The target, a DUF488 domain-containing protein from Bacillota, had this sequence: MSELLCKRIYEPKAENDGFRILADRLWPRGIRKENAGIDLWAKEIAPSPELRKWFGHDPERFQEFRARYLKELSGNQQAQTLSAMVNEKLQTSNVTLLYAAKDTAMNNAAVLKEWLESGYGKERQGQTARI

The starting binder was a nanobody (VHH): QVQLVESGGGLVQPGGSLRLSCAASGFTISLYAMGWYRQAPGKQRELVARFFPGGTADYADSVKGRFTISGDNAKNTVYLQMNSLKPEDTAVYYCNAKPPFPLLNDDADEYWGQGTQVTVSS

Co-folded model of the target and the binder:
């Protein structure tokens, strides 16, 4: 059964990572694009620059960061497109959300994973022609 | 091998309807932004409608309310329902597929069909 995973970009690429998505808006320091092994850069789905700067990886702000980022995701059409793509990829492989933050629990990729998992079964609720 | 094959074009009177189909092979339409473009003689190719993974669609202002894009993932086919057709809609209509996001490790290309003629005339 395929899984949706989170992994730091600085950990070695593994075969079981499957389809690899960078969930950060900024390119990770010290990683050359040609060596990154990233299939998709979800730059426009990452937290807004304003929210990222406000959060500053402060554990005391994580609960509010999570709430605000979930709201950003719910209002972001490209996030709906990503959800549909992830659901499709999960039919045939793992999907791994990559992030640079040191905190493996209190980061944007963990929130994105939560949002994607809450959306299972809701795909295709956009504009649809009845045929 | 990737193919997009359009069908459903033809001659229709003003006010009539046509439904265009675009059958895709060699890739899964649910992973692509699928679109319809049109080109009238002597004019630039223009976007008519685009359908994104997740079901959202964009339309050119000139066709809003008259045209509907839709998809059938099981048939790997995209449709354009064209109602209230006008002579100005006369063009060759092309199906298009492109990645909805930049792909870094894949040579995901933009693909085009051969086109199907739509003529709206008395």

The site on the target centred on a helical stretch including Gln77, Gln78, Thr81, Leu82, Ala84, Met85, Glu88 and Lys89, and on a loop from Ile38 to Ala42 that led into a helix at Lys43, Glu44 and Ile45. Phe19, Trp27, Gln125 and Ala129 completed it. Residues are numbered sequentially along each chain, without an antibody numbering scheme.

All structures and outcomes here were computed, and none has been tested by experiment. Each variant was made from the best design so far and compared with it, beginning with the starting nanobody, which the calculation could not place reliably on the target.

## Variant 1: P53T

Replacing Pro53 in the binder's CDR2 with threonine was disfavored by the calculation. Threonine frees the backbone from the proline ring and adds a hydroxyl, but neither version had a reliable placement, so no contact could explain the result. Pro53 stayed.

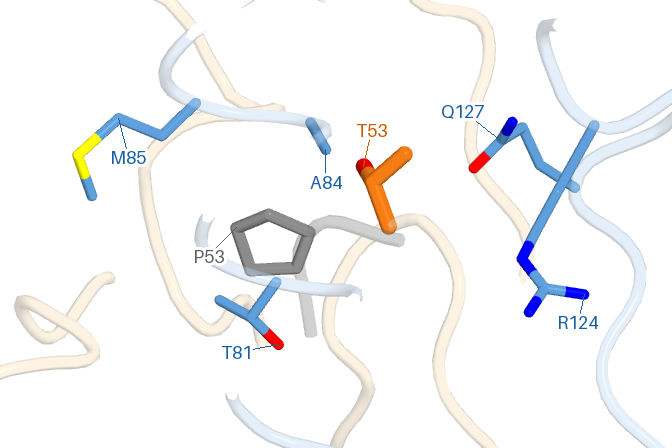
P53T near target Thr81, Ala84 and Met85, with the old side chain in gray, the new one in orange and target residues in blue. Dashes in these pictures mark polar contacts in a single prediction; the text counts only contacts that most of the models share.

## Variant 2: L104Y

L104Y, in CDR3, was inferior by the score and was dropped. It exchanged a branched aliphatic side chain for a larger aromatic one. The binding mode remained uncertain, leaving the cause unknown.

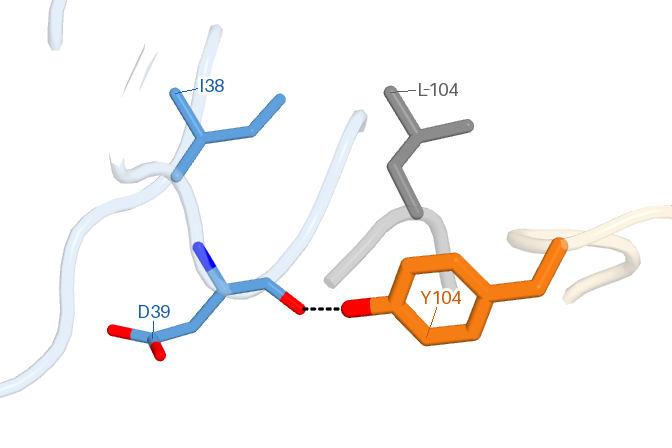
L104Y beside target Ile38 and Asp39, with the old binder superimposed on the new pose.

## Variant 3: N105K

With N105K, one residue further along CDR3, predicted binding was essentially unchanged. A long, positively charged side chain in place of a neutral amide did not settle the nanobody on the target, and the starting sequence was retained.

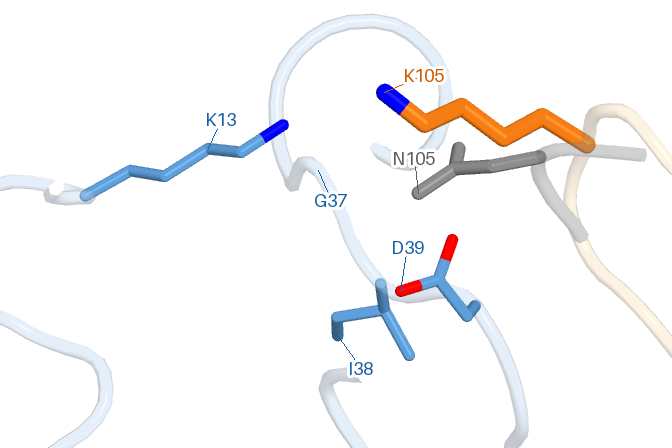
N105K with target Lys13, Gly37, Ile38 and Asp39.

## Variant 4: N105E

N105E put the opposite charge at the same position and was predicted to be harmful. There was still no trustworthy complex in which to look for a reason. It too was set aside.

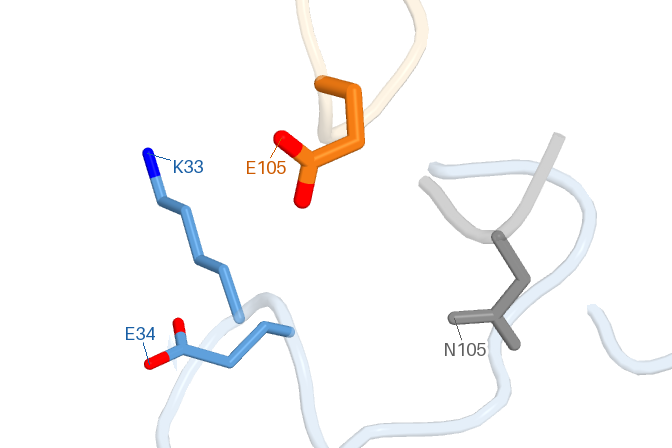
N105E near target Lys33 and Glu34, with the old binder overlaid on the new pose.

## Variant 5: P99A

When Pro99 in CDR3 became alanine, the modelled interface improved greatly, and this variant became the best design so far. The nanobody now took up a well-defined position, yet Ala99 itself made no consistent contact with the target.

The effect was therefore probably indirect. Pro99 had stood immediately before Pro100, and consecutive prolines strongly restrict a backbone. Removing one may have let CDR3 adopt a shape that suited the site.

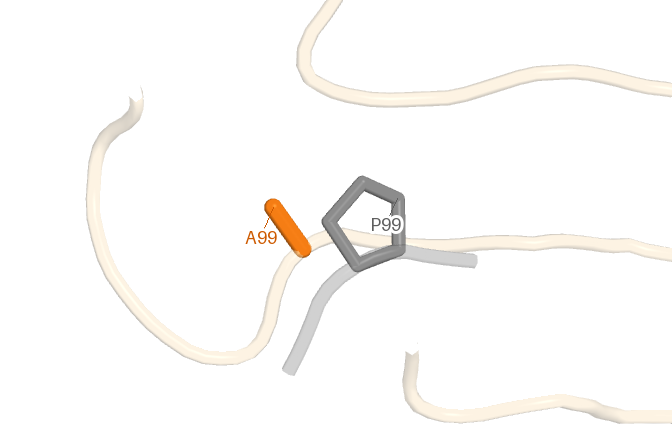
P99A, with no target residue near enough to be drawn.

## Variant 6: N105K

Tried again on the Ala99 background, N105K reduced predicted binding and was not kept. The binder's Asn105 had formed a hydrogen bond to target Asp39, whereas Lys105 found no steady partner.

A lysine near an aspartate might look like a ready salt bridge, but its charge sits at the end of a long, flexible chain and may have been poorly placed. A replacement that had been neutral in an unplaced binder carried a cost once there was a defined interface.

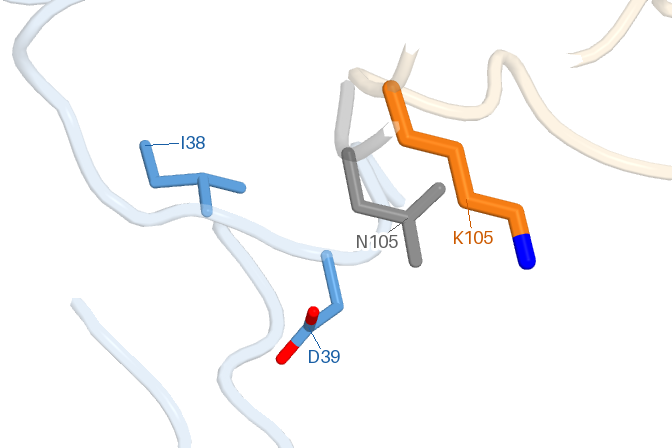
N105K next to target Ile38 and Asp39.

## Variant 7: L103A

The modelled interface deteriorated with L103A in CDR3, so the leucine was retained. Leu103 had rested against target Leu40, and alanine no longer maintained that hydrophobic contact.

The losses spread further. The backbone hydrogen bonds from binder Pro102 to target Trp41 and from binder Leu104 to target Asp39 disappeared, as did the contact of binder Pro53 with target Met85. This suggested that the leucine pair helped hold CDR3 in register along the target's loop.

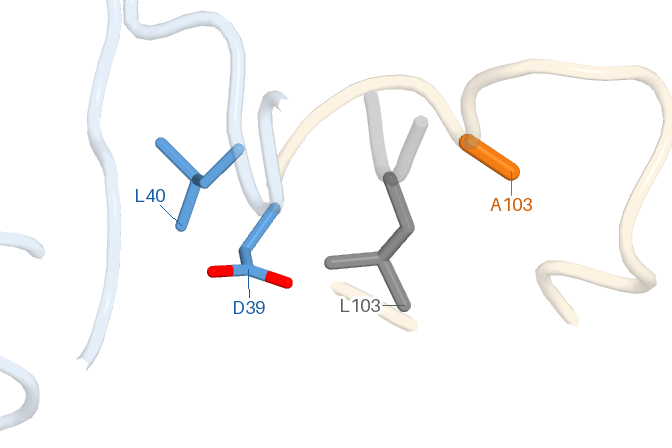
L103A facing target Asp39 and Leu40.

## Variant 8: T56R

T56R, in CDR2, was superior by the score and joined Ala99 in the best design so far. Thr56 had only grazed target Gln77, while Arg56 lay against it. The longer side chain probably bridged a gap that threonine could hardly span, and its guanidinium group was a suitable neighbour for a polar amide.

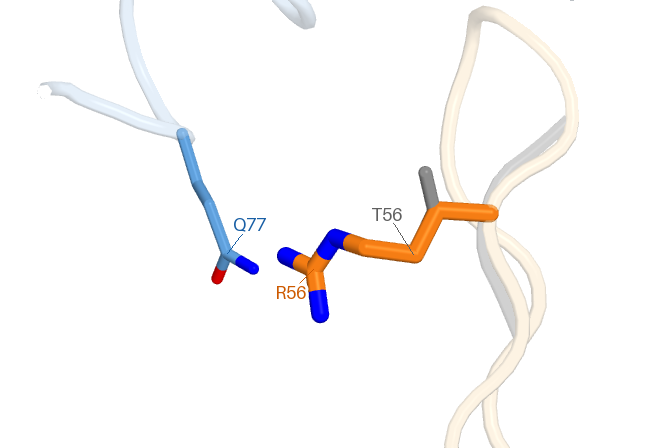
T56R alongside target Gln77.

## Variant 9: F101S

Predicted binding fell sharply with F101S in CDR3, and the variant was discarded. Phe101 had sat among target Leu40, Ile45, Gln78, Thr81, Leu82 and Met85, in a largely hydrophobic pocket between the loop and the helices. With serine there, the nanobody no longer had a dependable position. A small polar side chain could not fill that space, which pointed to the phenyl ring as a central anchor.

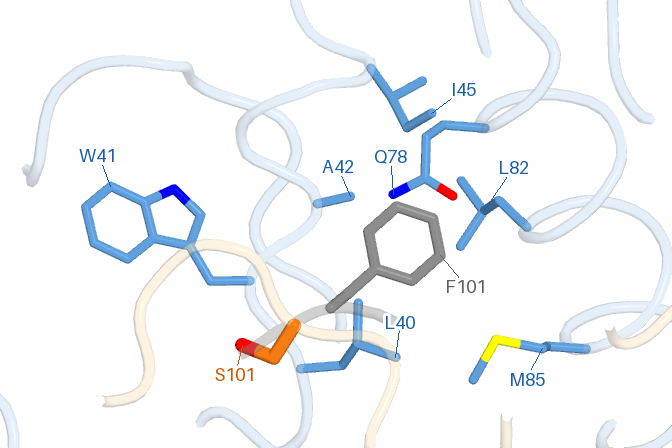
F101S among target Leu40, Ile45, Gln78, Leu82 and Met85, with the variant superimposed on the earlier design's pose.

## Variant 10: G54Y

G54Y, in CDR2, was strongly disfavored by the calculation, and Gly54 stayed. The glycine had just brushed target Ala84, and with tyrosine the binding mode became uncertain. There may have been too little room for a ring so close to the helix, or the CDR2 turn may have needed backbone angles that glycine adopts most easily.

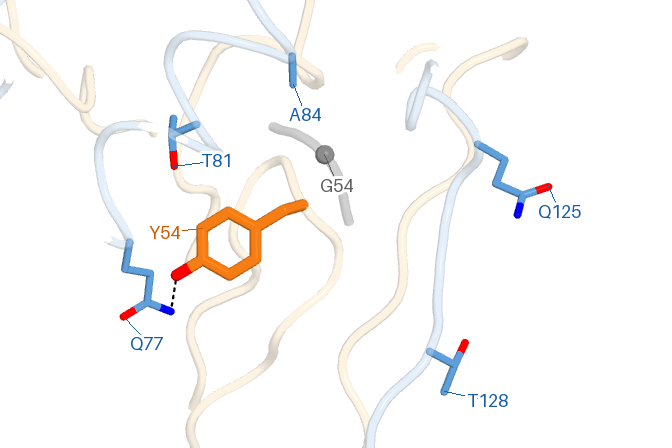
G54Y with target Gln77, Thr81, Ala84, Gln125 and Thr128.

## Variant 11: S30A, F101E and N105D

Combining S30A in CDR1 with F101E and N105D in CDR3 gave a variant far inferior by the score, and none of these was carried forward. Beforehand, binder Ser30 had touched target Glu88, Phe101 had filled its pocket, and Asn105 had lain against target Asp39. Afterwards the complex could not be modelled with confidence.

Putting a carboxylate in the hydrophobic pocket was the likeliest cause, given the result with serine at 101. Asp105 might also have repelled Asp39, however, and the separate effects could not be resolved.

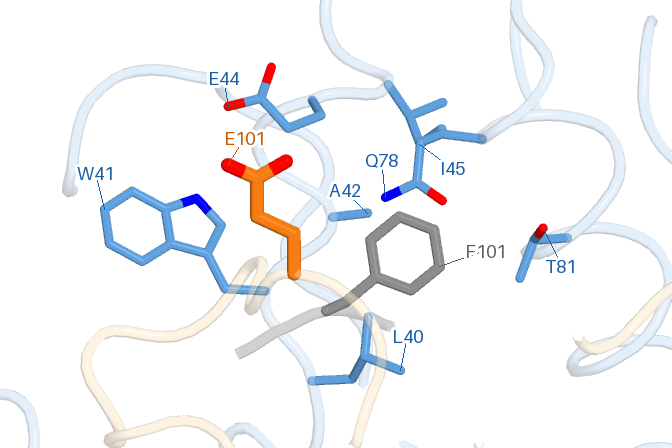
F101E amid target Leu40, Ala42, Ile45, Gln78 and Thr81, with the variant overlaid on the earlier design's pose.

## Variant 12: P100S

Changing Pro100 in CDR3 to serine was predicted to be very harmful, so the proline remained. The backbone hydrogen bond to target Gln78 survived, but the ring's contacts with target Thr81 and Met85 were lost. Binder Leu31 also parted from target Lys89. A new hydrogen bond from binder Arg56 to target Gln77 and a contact between binder Phe101 and target Ala42 did not compensate.

Unlike its neighbour at 99, this proline lay directly against the helix. It probably supplied both nonpolar surface and a rigid backbone just ahead of Phe101.

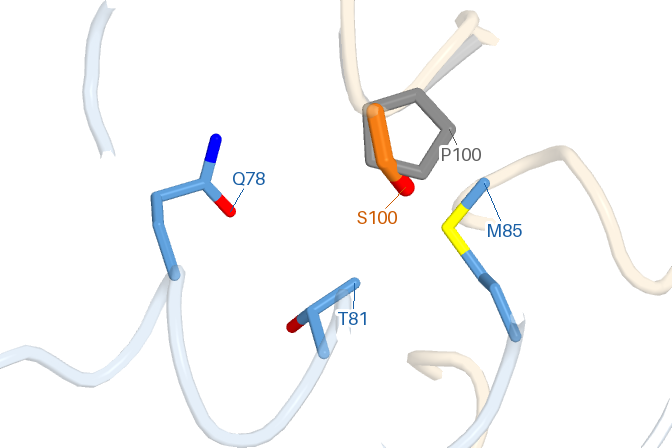
P100S against target Gln78, Thr81 and Met85.

## Variant 13: T28D

T28D, in CDR1, improved predicted binding and was added to the best design so far. Thr28 had made no lasting contact, whereas Asp28 formed a salt bridge with target Lys89. Elsewhere, binder Phe101 gained a contact with target Ala42, and binder Ser30 lost its contact with target Glu88. The new charge pair was the most plausible source of the gain, since it engaged a previously idle position.

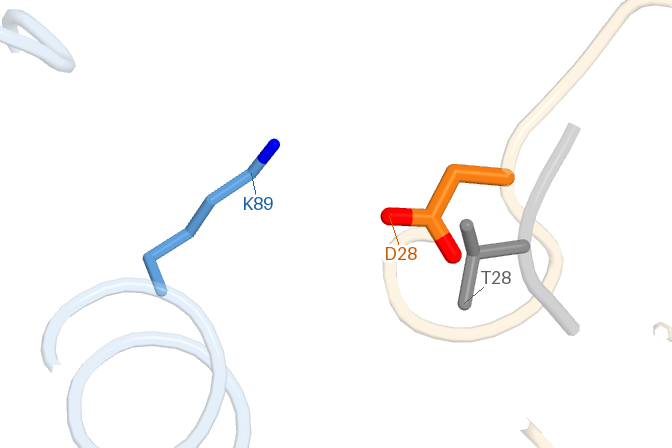
T28D and target Lys89.

## Variant 14: F51L, P102I and N105G

The calculation favored F51L in CDR2 together with P102I and N105G in CDR3, and all were carried forward. Binder position 51 had no steady target contact as either phenylalanine or leucine. Ile102 did what Pro102 had done, lying against target Trp41 and keeping the backbone hydrogen bond to it. Asn105 had by now been only lightly touching target Ile38 and Asp39, and Gly105 made no consistent contact.

These contacts did not explain the gain, and no single replacement could be credited. They did show that proline at 102 and asparagine at 105 were dispensable in this combination.

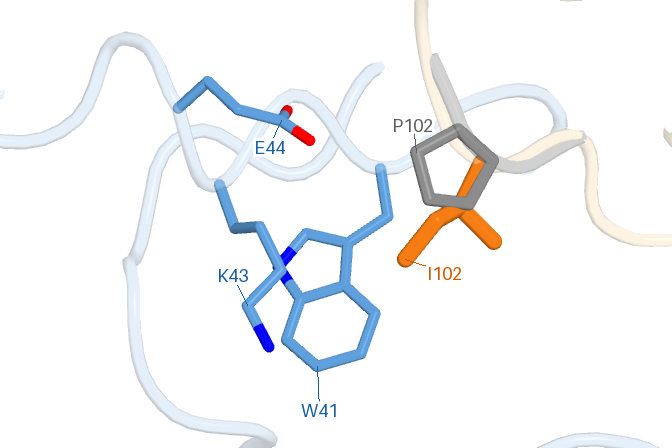
P102I beside target Trp41, Lys43 and Glu44.

## Variant 15: D28E, P53W and G54M

With D28E in CDR1 and P53W and G54M in CDR2, the modelled interface deteriorated, and the variant was not adopted. Glu28 lost the salt bridge to target Lys89 despite keeping the charge. Trp53 retained the proline's contacts with target Thr81 and Met85 and added Ala84 and Glu88. Where Gly54 had skimmed target Ala84 and Gln125, Met54 lay against Ala84, Asn87 and Glu88, with a backbone hydrogen bond to Glu88.

The whole binder shifted, however. Its Leu31 left target Met85, its Arg56 left target Gln77, and its Leu104 lost the backbone hydrogen bond to target Asp39 while picking up a contact with Lys33. The bulkier CDR2 may have pushed the nanobody out of register, although the contribution of each replacement remained unknown.

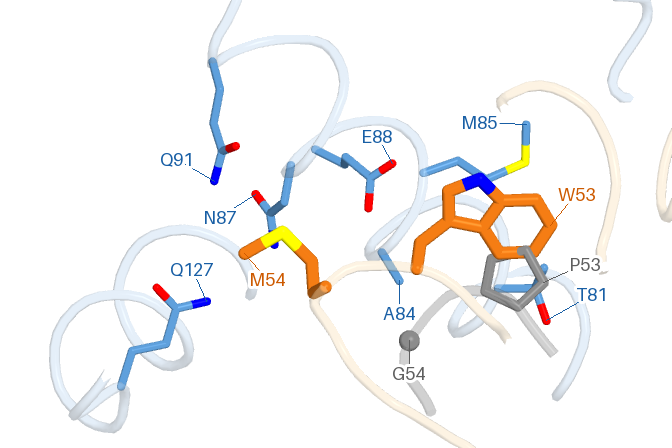
P53W and G54M near target Thr81, Ala84, Met85, Asn87 and Glu88.

## The final design

The best design overall was variant 14, with this sequence: QVQLVESGGGLVQPGGSLRLSCAASGFDISLYAMGWYRQAPGKQRELVARLFPGGRADYADSVKGRFTISGDNAKNTVYLQMNSLKPEDTAVYYCNAKAPFILLGDDADEYWGQGTQVTVSS

It carried T28D, F51L, T56R, P99A, P102I and N105G. It was far superior to the start by the score, and its interface was predicted with confidence.

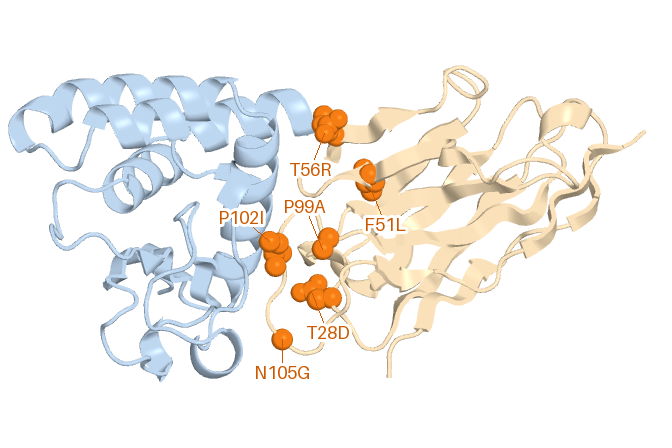
The final complex, with the target in pale blue, the binder in pale orange and side chains that differ from the start as orange spheres.

## What this target wants from a binder

The predictions favored an interface built around CDR3. Binder Phe101 supplied a large hydrophobic anchor among target Leu40, Ala42, Ile45, Gln78, Thr81, Leu82 and Met85. Before it, alanine was preferred to proline at 99, while Pro100 rested on target Thr81 and made a backbone hydrogen bond to Gln78. After it, nonpolar residues followed the target's loop: Ile102 on Trp41, Leu103 on Leu40, and Leu104 on Trp27 and Ile38. Backbone hydrogen bonds from binder 102 to Trp41 and from 104 to Asp39 secured that stretch.

Around this core, the models favored aspartate at binder 28 to pair with target Lys89, and arginine at 56 to reach and hydrogen-bond with target Gln77. Binder Leu31 added nonpolar contact with target Phe19, Met85 and Lys89, and the compact Pro53 met target Thr81 and Met85.

The calculations argued against polar or charged residues at 101, serine at 100, a shortened side chain at 103 and bulk at 54, and they gave no support to a charge at 105. New contacts were not predicted to help when they came at the cost of the pocket anchor's support or the pairing along the target's loop.